# Refining a helical minibinder against MmpR5

An arginine stands out on one helix of the target, the HTH-type transcriptional regulator MmpR5 from Mycobacteriales. The starting design, a 71-residue minibinder, surrounds it with an aromatic ring, backbone hydrogen bonds and a salt bridge. All structures and outcomes here come from computation, and none has been measured experimentally.

Target sequence: MSVNDGVDQMGAEPDIMEFVEQMGGYFESRSLTRLAGRLLGWLLVCDPERQSSEELATALAASSGGISTNARMLIQFGFIERLAVAGDRRTYFRLRPNAFAAGERERIRAMAELQDLADVGLRALGDAPPQRSRRLREMRDLLAYMENVVSDALGRYSQRTGEDD

Starting binder: PSPLLRRLRAQLKEAKKQLKEVVKEFMEAAEEGDEDDEEVEEELRRLSDIIFFLFDIIFFLIIKIKVEENQ

Here is the predicted structure of the unmutated complex.
Amino acid sequence: MSVNDGVDQMGAEPDIMEFVEQMGGYFESRSLTRLAGRLLGWLLVCDPERQSSEELATALAASSGGISTNARMLIQFGFIERLAVAGDRRTYFRLRPNAFAAGERERIRAMAELQDLADVGLRALGDAPPQRSRRLREMRDLLAYMENVVSDALGRYSQRTGEDD
Amino acid sequence: PSPLLRRLRAQLKEAKKQLKEVVKEFMEAAEEGDEDDEEVEEELRRLSDIIFFLFDIIFFLIIKIKVEENQ
């Protein structure tokens, strides 16, 4: 190696890989696999945006089998998609367009479904004493509050990005 | 902690355990099954739906615990 004559070495790649490892830890803390989190994290920052299975295995120091099983999970979650490239037999993956906005929309639907279930429970309780319905009412009130906040935020986001529907 | 708070925390622990088990089932099915097999893909979709359901339960429990801790 030639003598370092005052040249600083800046490691952008180490910072990117630290983010990837933190995404792995996030998934692991949520009882998902660490590799699924690392895979999603890499697909969020990689260049080019689409990556072959072989490129992913190399980038993440993982087996091809590990990449395959974890990619299938992320596909089922709706975060990533499998691609075919003309003239190339390799399988490619990339982040789906609007994956995270769609995920927030699913969260809004889930909150609304739970509110509807709370209403079913409250109707089943009928004229029961108020203390018996308290837990369901508290759940419903919190979900309604949170659903309104998230819906309003997502609505404003969609208007800024030109997604009026 | 209150009896309600203790029960909610136990429910959260159980839901996280169930999530771990379903994720394991998903990975085993994905490892063993071919991508071309329609029955395998349907199994993976069902397991994914259960994972999403457990995420919703866990999210709700975390919120409920935080609300209860502030009372």

This arginine, the target's Arg72, meets two binder helices and the loop between them. Each step is compared with the reference, the best design so far.

## Step 1: L19K/I51E

With L19K/I51E, predicted binding is far weaker. The binder's Leu19 and Ile51 originally rest against the target's Ser31 and Phe77, but the variant cannot be placed reliably. Burying new charges may be costly, though neither change is tested alone.

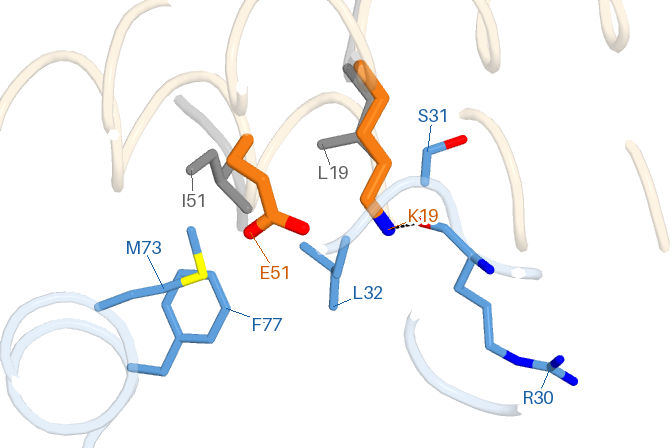
L19K/I51E near target Ser31 and Phe77, with old side chains gray, new ones orange and target residues blue. Here and below, any dashes link polar atoms that lie close in one sampled model; a bond that most other predictions lack is treated as absent in the text.

## Step 2: S48R

S48R comes out ahead in the prediction and becomes the reference. On the binder's second helix, serine touches only target Gln76. Arginine adds a hydrogen bond to that residue's backbone, lies against target Phe77 and forms a salt bridge with target Glu106, so both length and charge probably help.

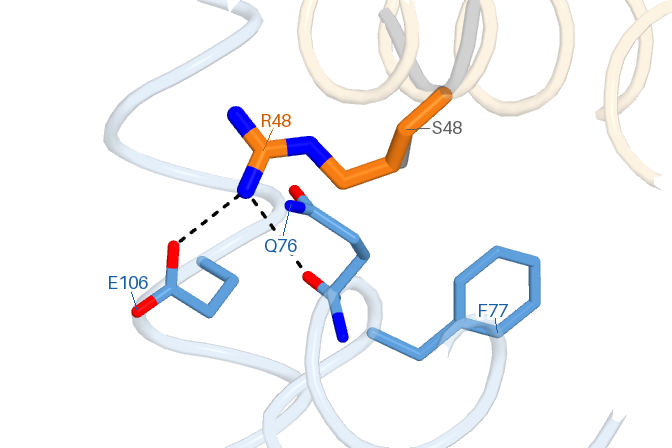
S48R with target Gln76, Phe77 and Glu106, the old binder overlaid on the new pose.

## Step 3: D49W/D56I

Predicted affinity decreases with D49W/D56I. Binder Trp49 still touches target Ala110, while Ile56 trades a salt bridge to target Arg107 for nonpolar contact with target Met111 and Leu143. Binder Arg48 also loses its bridge, and the new packing apparently cannot repay these losses.

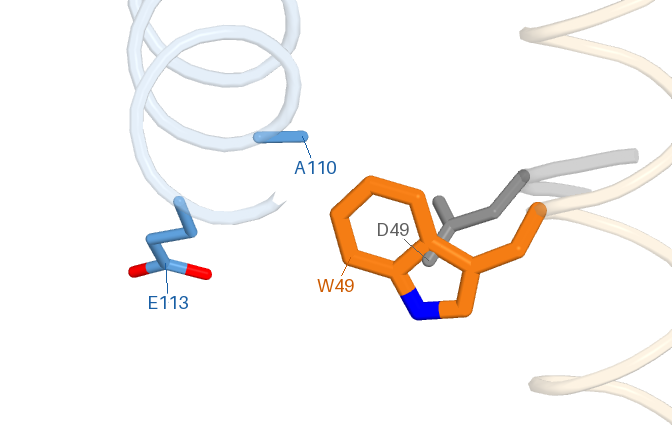
D49W beside target Ala110 and Glu113.

## Step 4: L19Y

L19Y falls behind in the prediction. On the first helix, tyrosine keeps leucine's contact with target Ser31 and adds a hydrogen bond to the backbone of target Arg30. However, binder Phe55 leaves target Leu32, suggesting that the larger ring disturbs its surroundings.

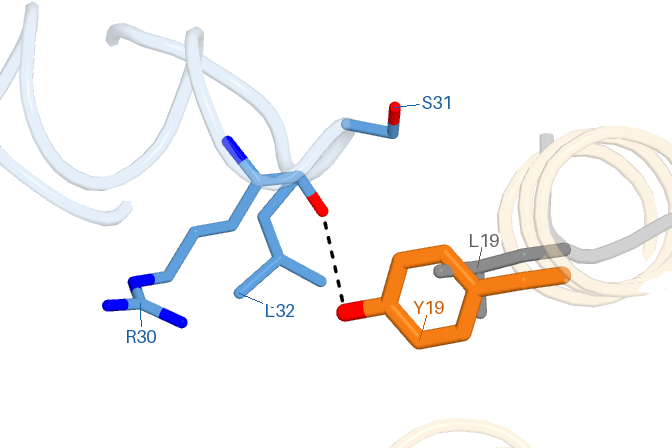
L19Y with target Arg30, Ser31 and Leu32.

## Step 5: F55Q/I62E

Predicted binding is stronger with F55Q/I62E, and both changes are kept. Binder position 55 exchanges nonpolar contact with target Leu32 for a hydrogen bond to target Arg107, while position 62 has no lasting partner before or after. The new bond is a plausible cause, but the two effects cannot be separated.

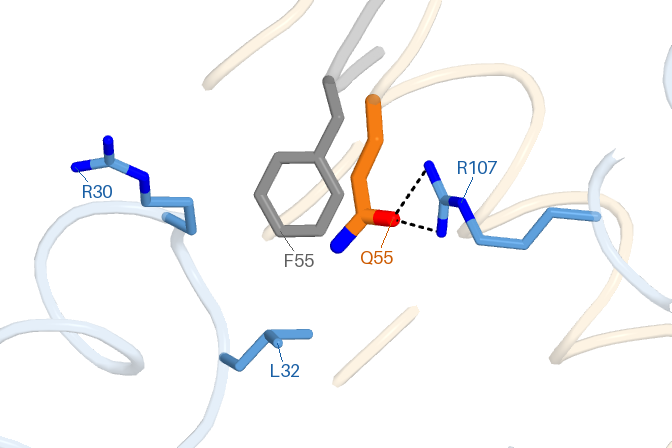
F55Q among target Arg30, Leu32 and Arg107.

## Step 6: V23F/R48A

V23F/R48A sharply decreases predicted affinity. Binder Phe23 reaches beyond valine's partner, target Leu32, to Thr33 and Met73. Binder Ala48 retains target Phe77 but gives up Gln76 and Glu106. Losing arginine's polar bonds probably hurts, and crowding at position 23 may add to the cost.

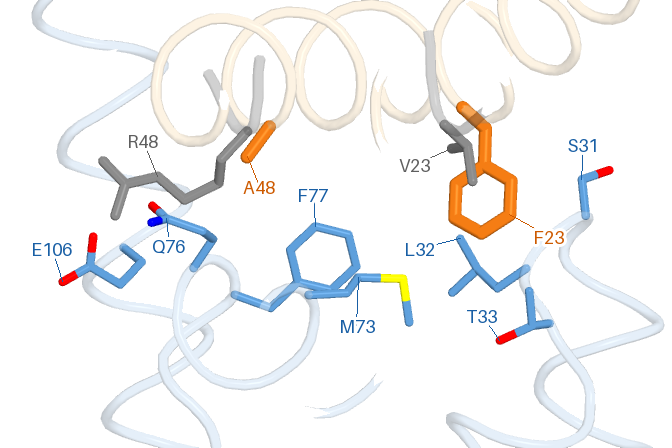
V23F/R48A with target Leu32, Thr33, Met73, Gln76, Phe77 and Glu106.

## Step 7: V23N/L44N

V23N/L44N comes out far behind in the prediction. The binder's Val23 and Leu44 lie against the target's Leu32 and Gln76, and with asparagines no dependable arrangement of the complex emerges. Polar amides may be poor substitutes for this nonpolar packing.

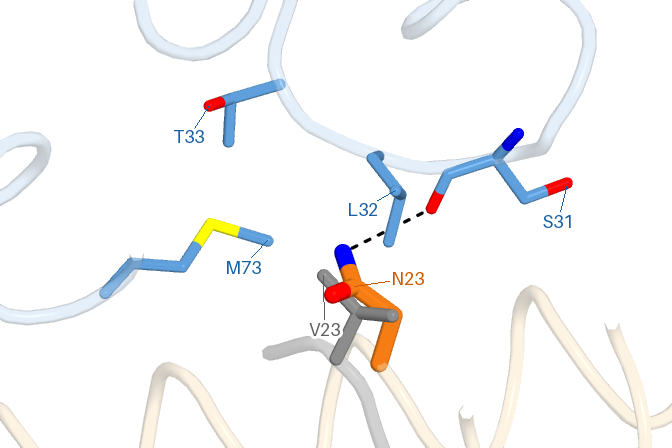
V23N near target Leu32, Thr33 and Met73.

## Step 8: V23L

V23L gives weaker predicted binding. Leucine keeps target Leu32 and adds Thr33, but binder Phe26 loses contact with target Arg72. As with phenylalanine earlier, extra bulk here may shift the first helix.

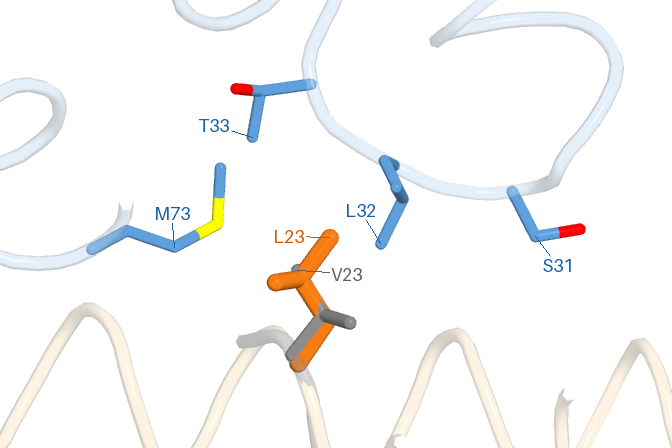
V23L beside target Leu32 and Thr33.

## Step 9: F52D/F60Y

With F52D/F60Y, predicted affinity decreases. Binder Phe52 sits against target Phe77 and Arg107, whereas aspartate only grazes Phe77. Either ring at binder position 60 meets target Leu142, so the lost packing at 52 is the likelier, though unproven, cause.

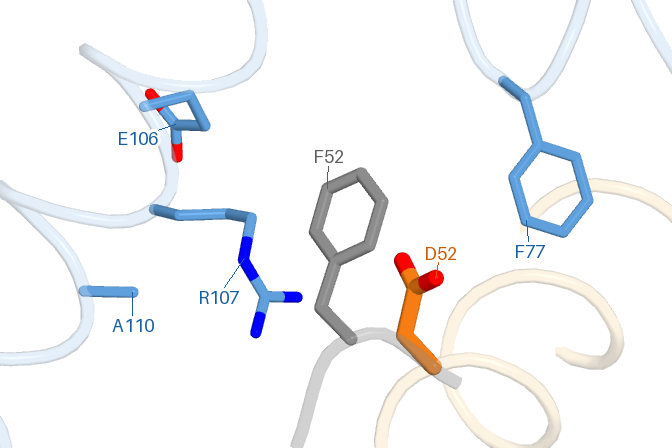
F52D with target Phe77 and Arg107.

## Step 10: D49L

D49L leaves predicted binding about the same, so the reference stands. Aspartate only brushes target Ala110, while leucine settles against both Ala110 and Leu114. This added nonpolar contact brings no evident benefit.

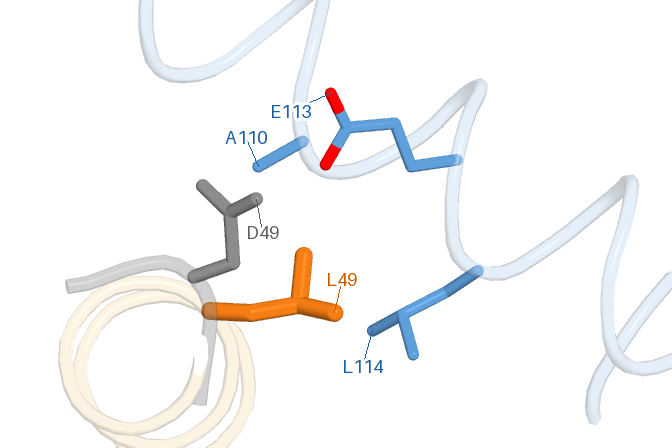
D49L with target Ala110, Glu113 and Leu114.

## Step 11: F59H

F59H finishes roughly level in the prediction and is not kept. Binder Phe59 skims target Met146, and histidine has no regular partner, consistent with a position at the edge of the interface.

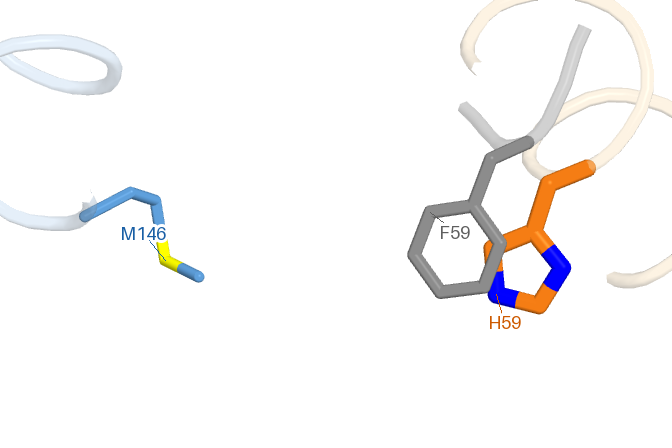
F59H near target Met146.

## Step 12: A29S/D49L

Predicted affinity is essentially unchanged by A29S/D49L, and neither is retained. Binder position 29 loses a faint contact with target Arg72, while Leu49 meets target Ala110 and Glu113. Binder Arg48 gains a salt bridge to Glu113 but loses its hydrogen bond to target Gln76, perhaps an even trade.

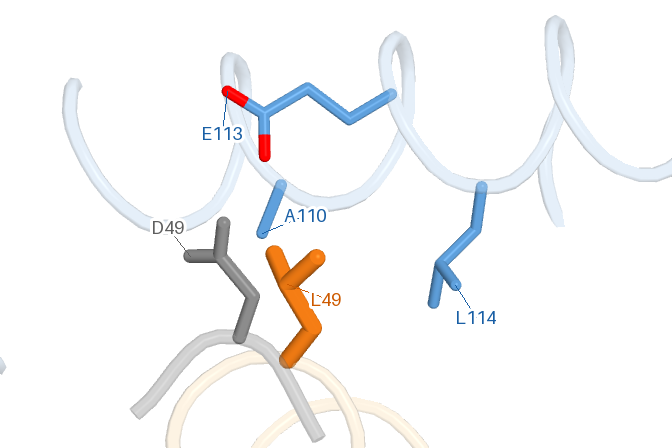
D49L beside target Ala110 and Glu113.

## Step 13: A30Y/F59V

A30Y/F59V comes out behind in the prediction. Binder Tyr30 gains a hydrogen bond to target Ser68, but binder positions 30 and 33 lose their backbone bonds to target Arg72, and binder Glu35 loses its bridge to target Arg82. Position 59 stays marginal, so the ring may be prying the loop away.

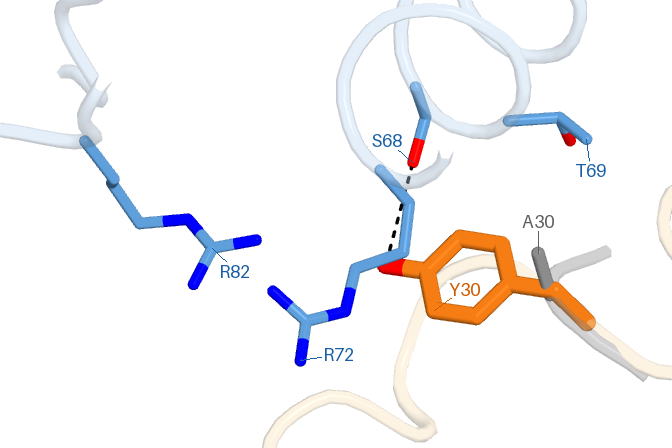
A30Y with target Ser68, Thr69, Arg72 and Arg82.

## Step 14: K16E

K16E increases predicted affinity and joins the reference. Both lysine and glutamate hardly reach target Ser31, so local contacts do not explain the gain. The effect may be indirect: binder Arg45 now pairs with target Glu113, and binder Ile51 and Phe53 meet target Phe77 and Leu143.

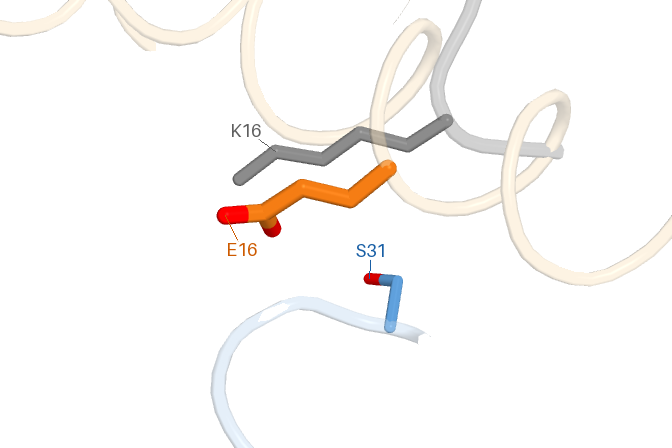
K16E near target Ser31.

## Step 15: L19G/L44F

Predicted binding is much weaker with L19G/L44F. Binder Gly19 nearly loses target Ser31, while Phe44 keeps target Gln76 and adds Arg72. The salt bridge from binder Arg45 also disappears. Glycine may loosen the helix, or the ring may crowd the site.

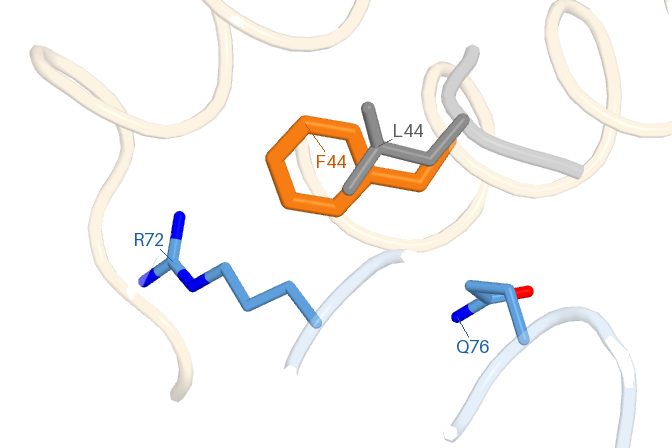
L44F with target Arg72 and Gln76.

## Step 16: I58V

I58V makes little difference to predicted affinity, and the reference stays. Either side chain only skirts target Arg30, so the removed carbon probably contributes little.

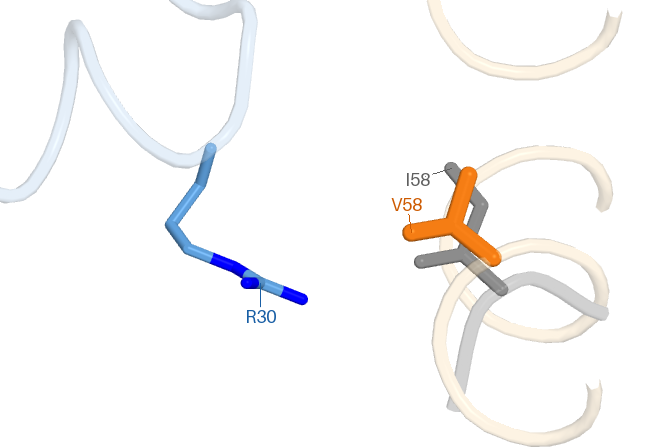
I58V near target Arg30.

## Step 17: D34E/D49N

D34E/D49N comes out ahead in the prediction, and both are carried forward. Binder position 34, in the loop, stays at the fringe of target Arg72. Binder Asn49 keeps target Ala110 and replaces a like-charge encounter with target Glu113 by a hydrogen bond. Since leucine earlier removes the charge without benefit, the bond may be what matters, although D34E could contribute.

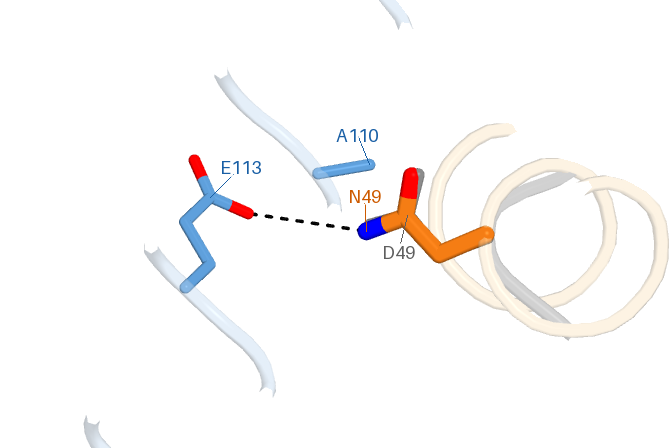
D49N with target Ala110 and Glu113.

## The final design

The best design combines K16E/D34E/S48R/D49N/F55Q/I62E, and its predicted binding is far stronger than that of the starting binder.

Final sequence: PSPLLRRLRAQLKEAEKQLKEVVKEFMEAAEEGEEDDEEVEEELRRLRNIIFFLQDIIFFLEIKIKVEENQ

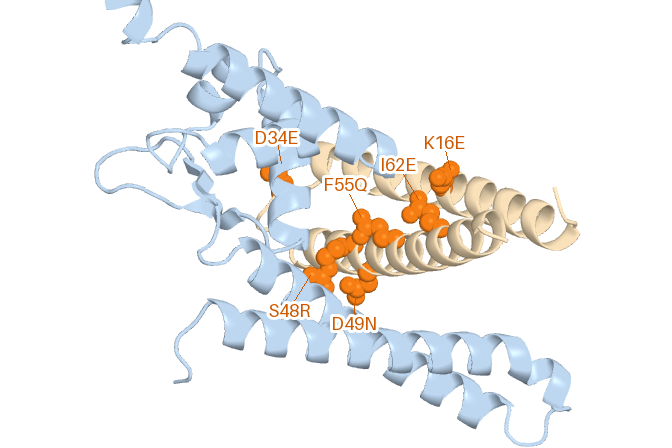
The final complex, with the target pale blue, the binder pale orange and changed side chains as orange spheres.

## What MmpR5 wants from a binder

The predictions favor preserving the fit around target Arg72 and Gln76, built from the binder's aromatic Phe26, small Ala30 and Gly33, acidic Glu35 and Glu41, and nonpolar Leu44. Binder Leu19, Met27, Ile51, Phe52 and Phe53 supply further nonpolar packing.

Along the second helix, they favor polar partners for the target's charges. The clearest case is binder Arg48 with target Glu106. In the final model, binder Arg45 and Asn49 also engage target Glu113, binder Gln55 and Asp56 engage target Arg107, and binder Glu62 pairs with target Arg30. Glutamate is preferred to lysine at binder position 16, despite little direct contact.

The predictions argue against extra bulk at binder positions 19 and 23. From paired changes, and so less certainly, they also disfavor a large residue at 30, polar replacements for the nonpolar contacts, and giving up salt bridges for more hydrophobic surface.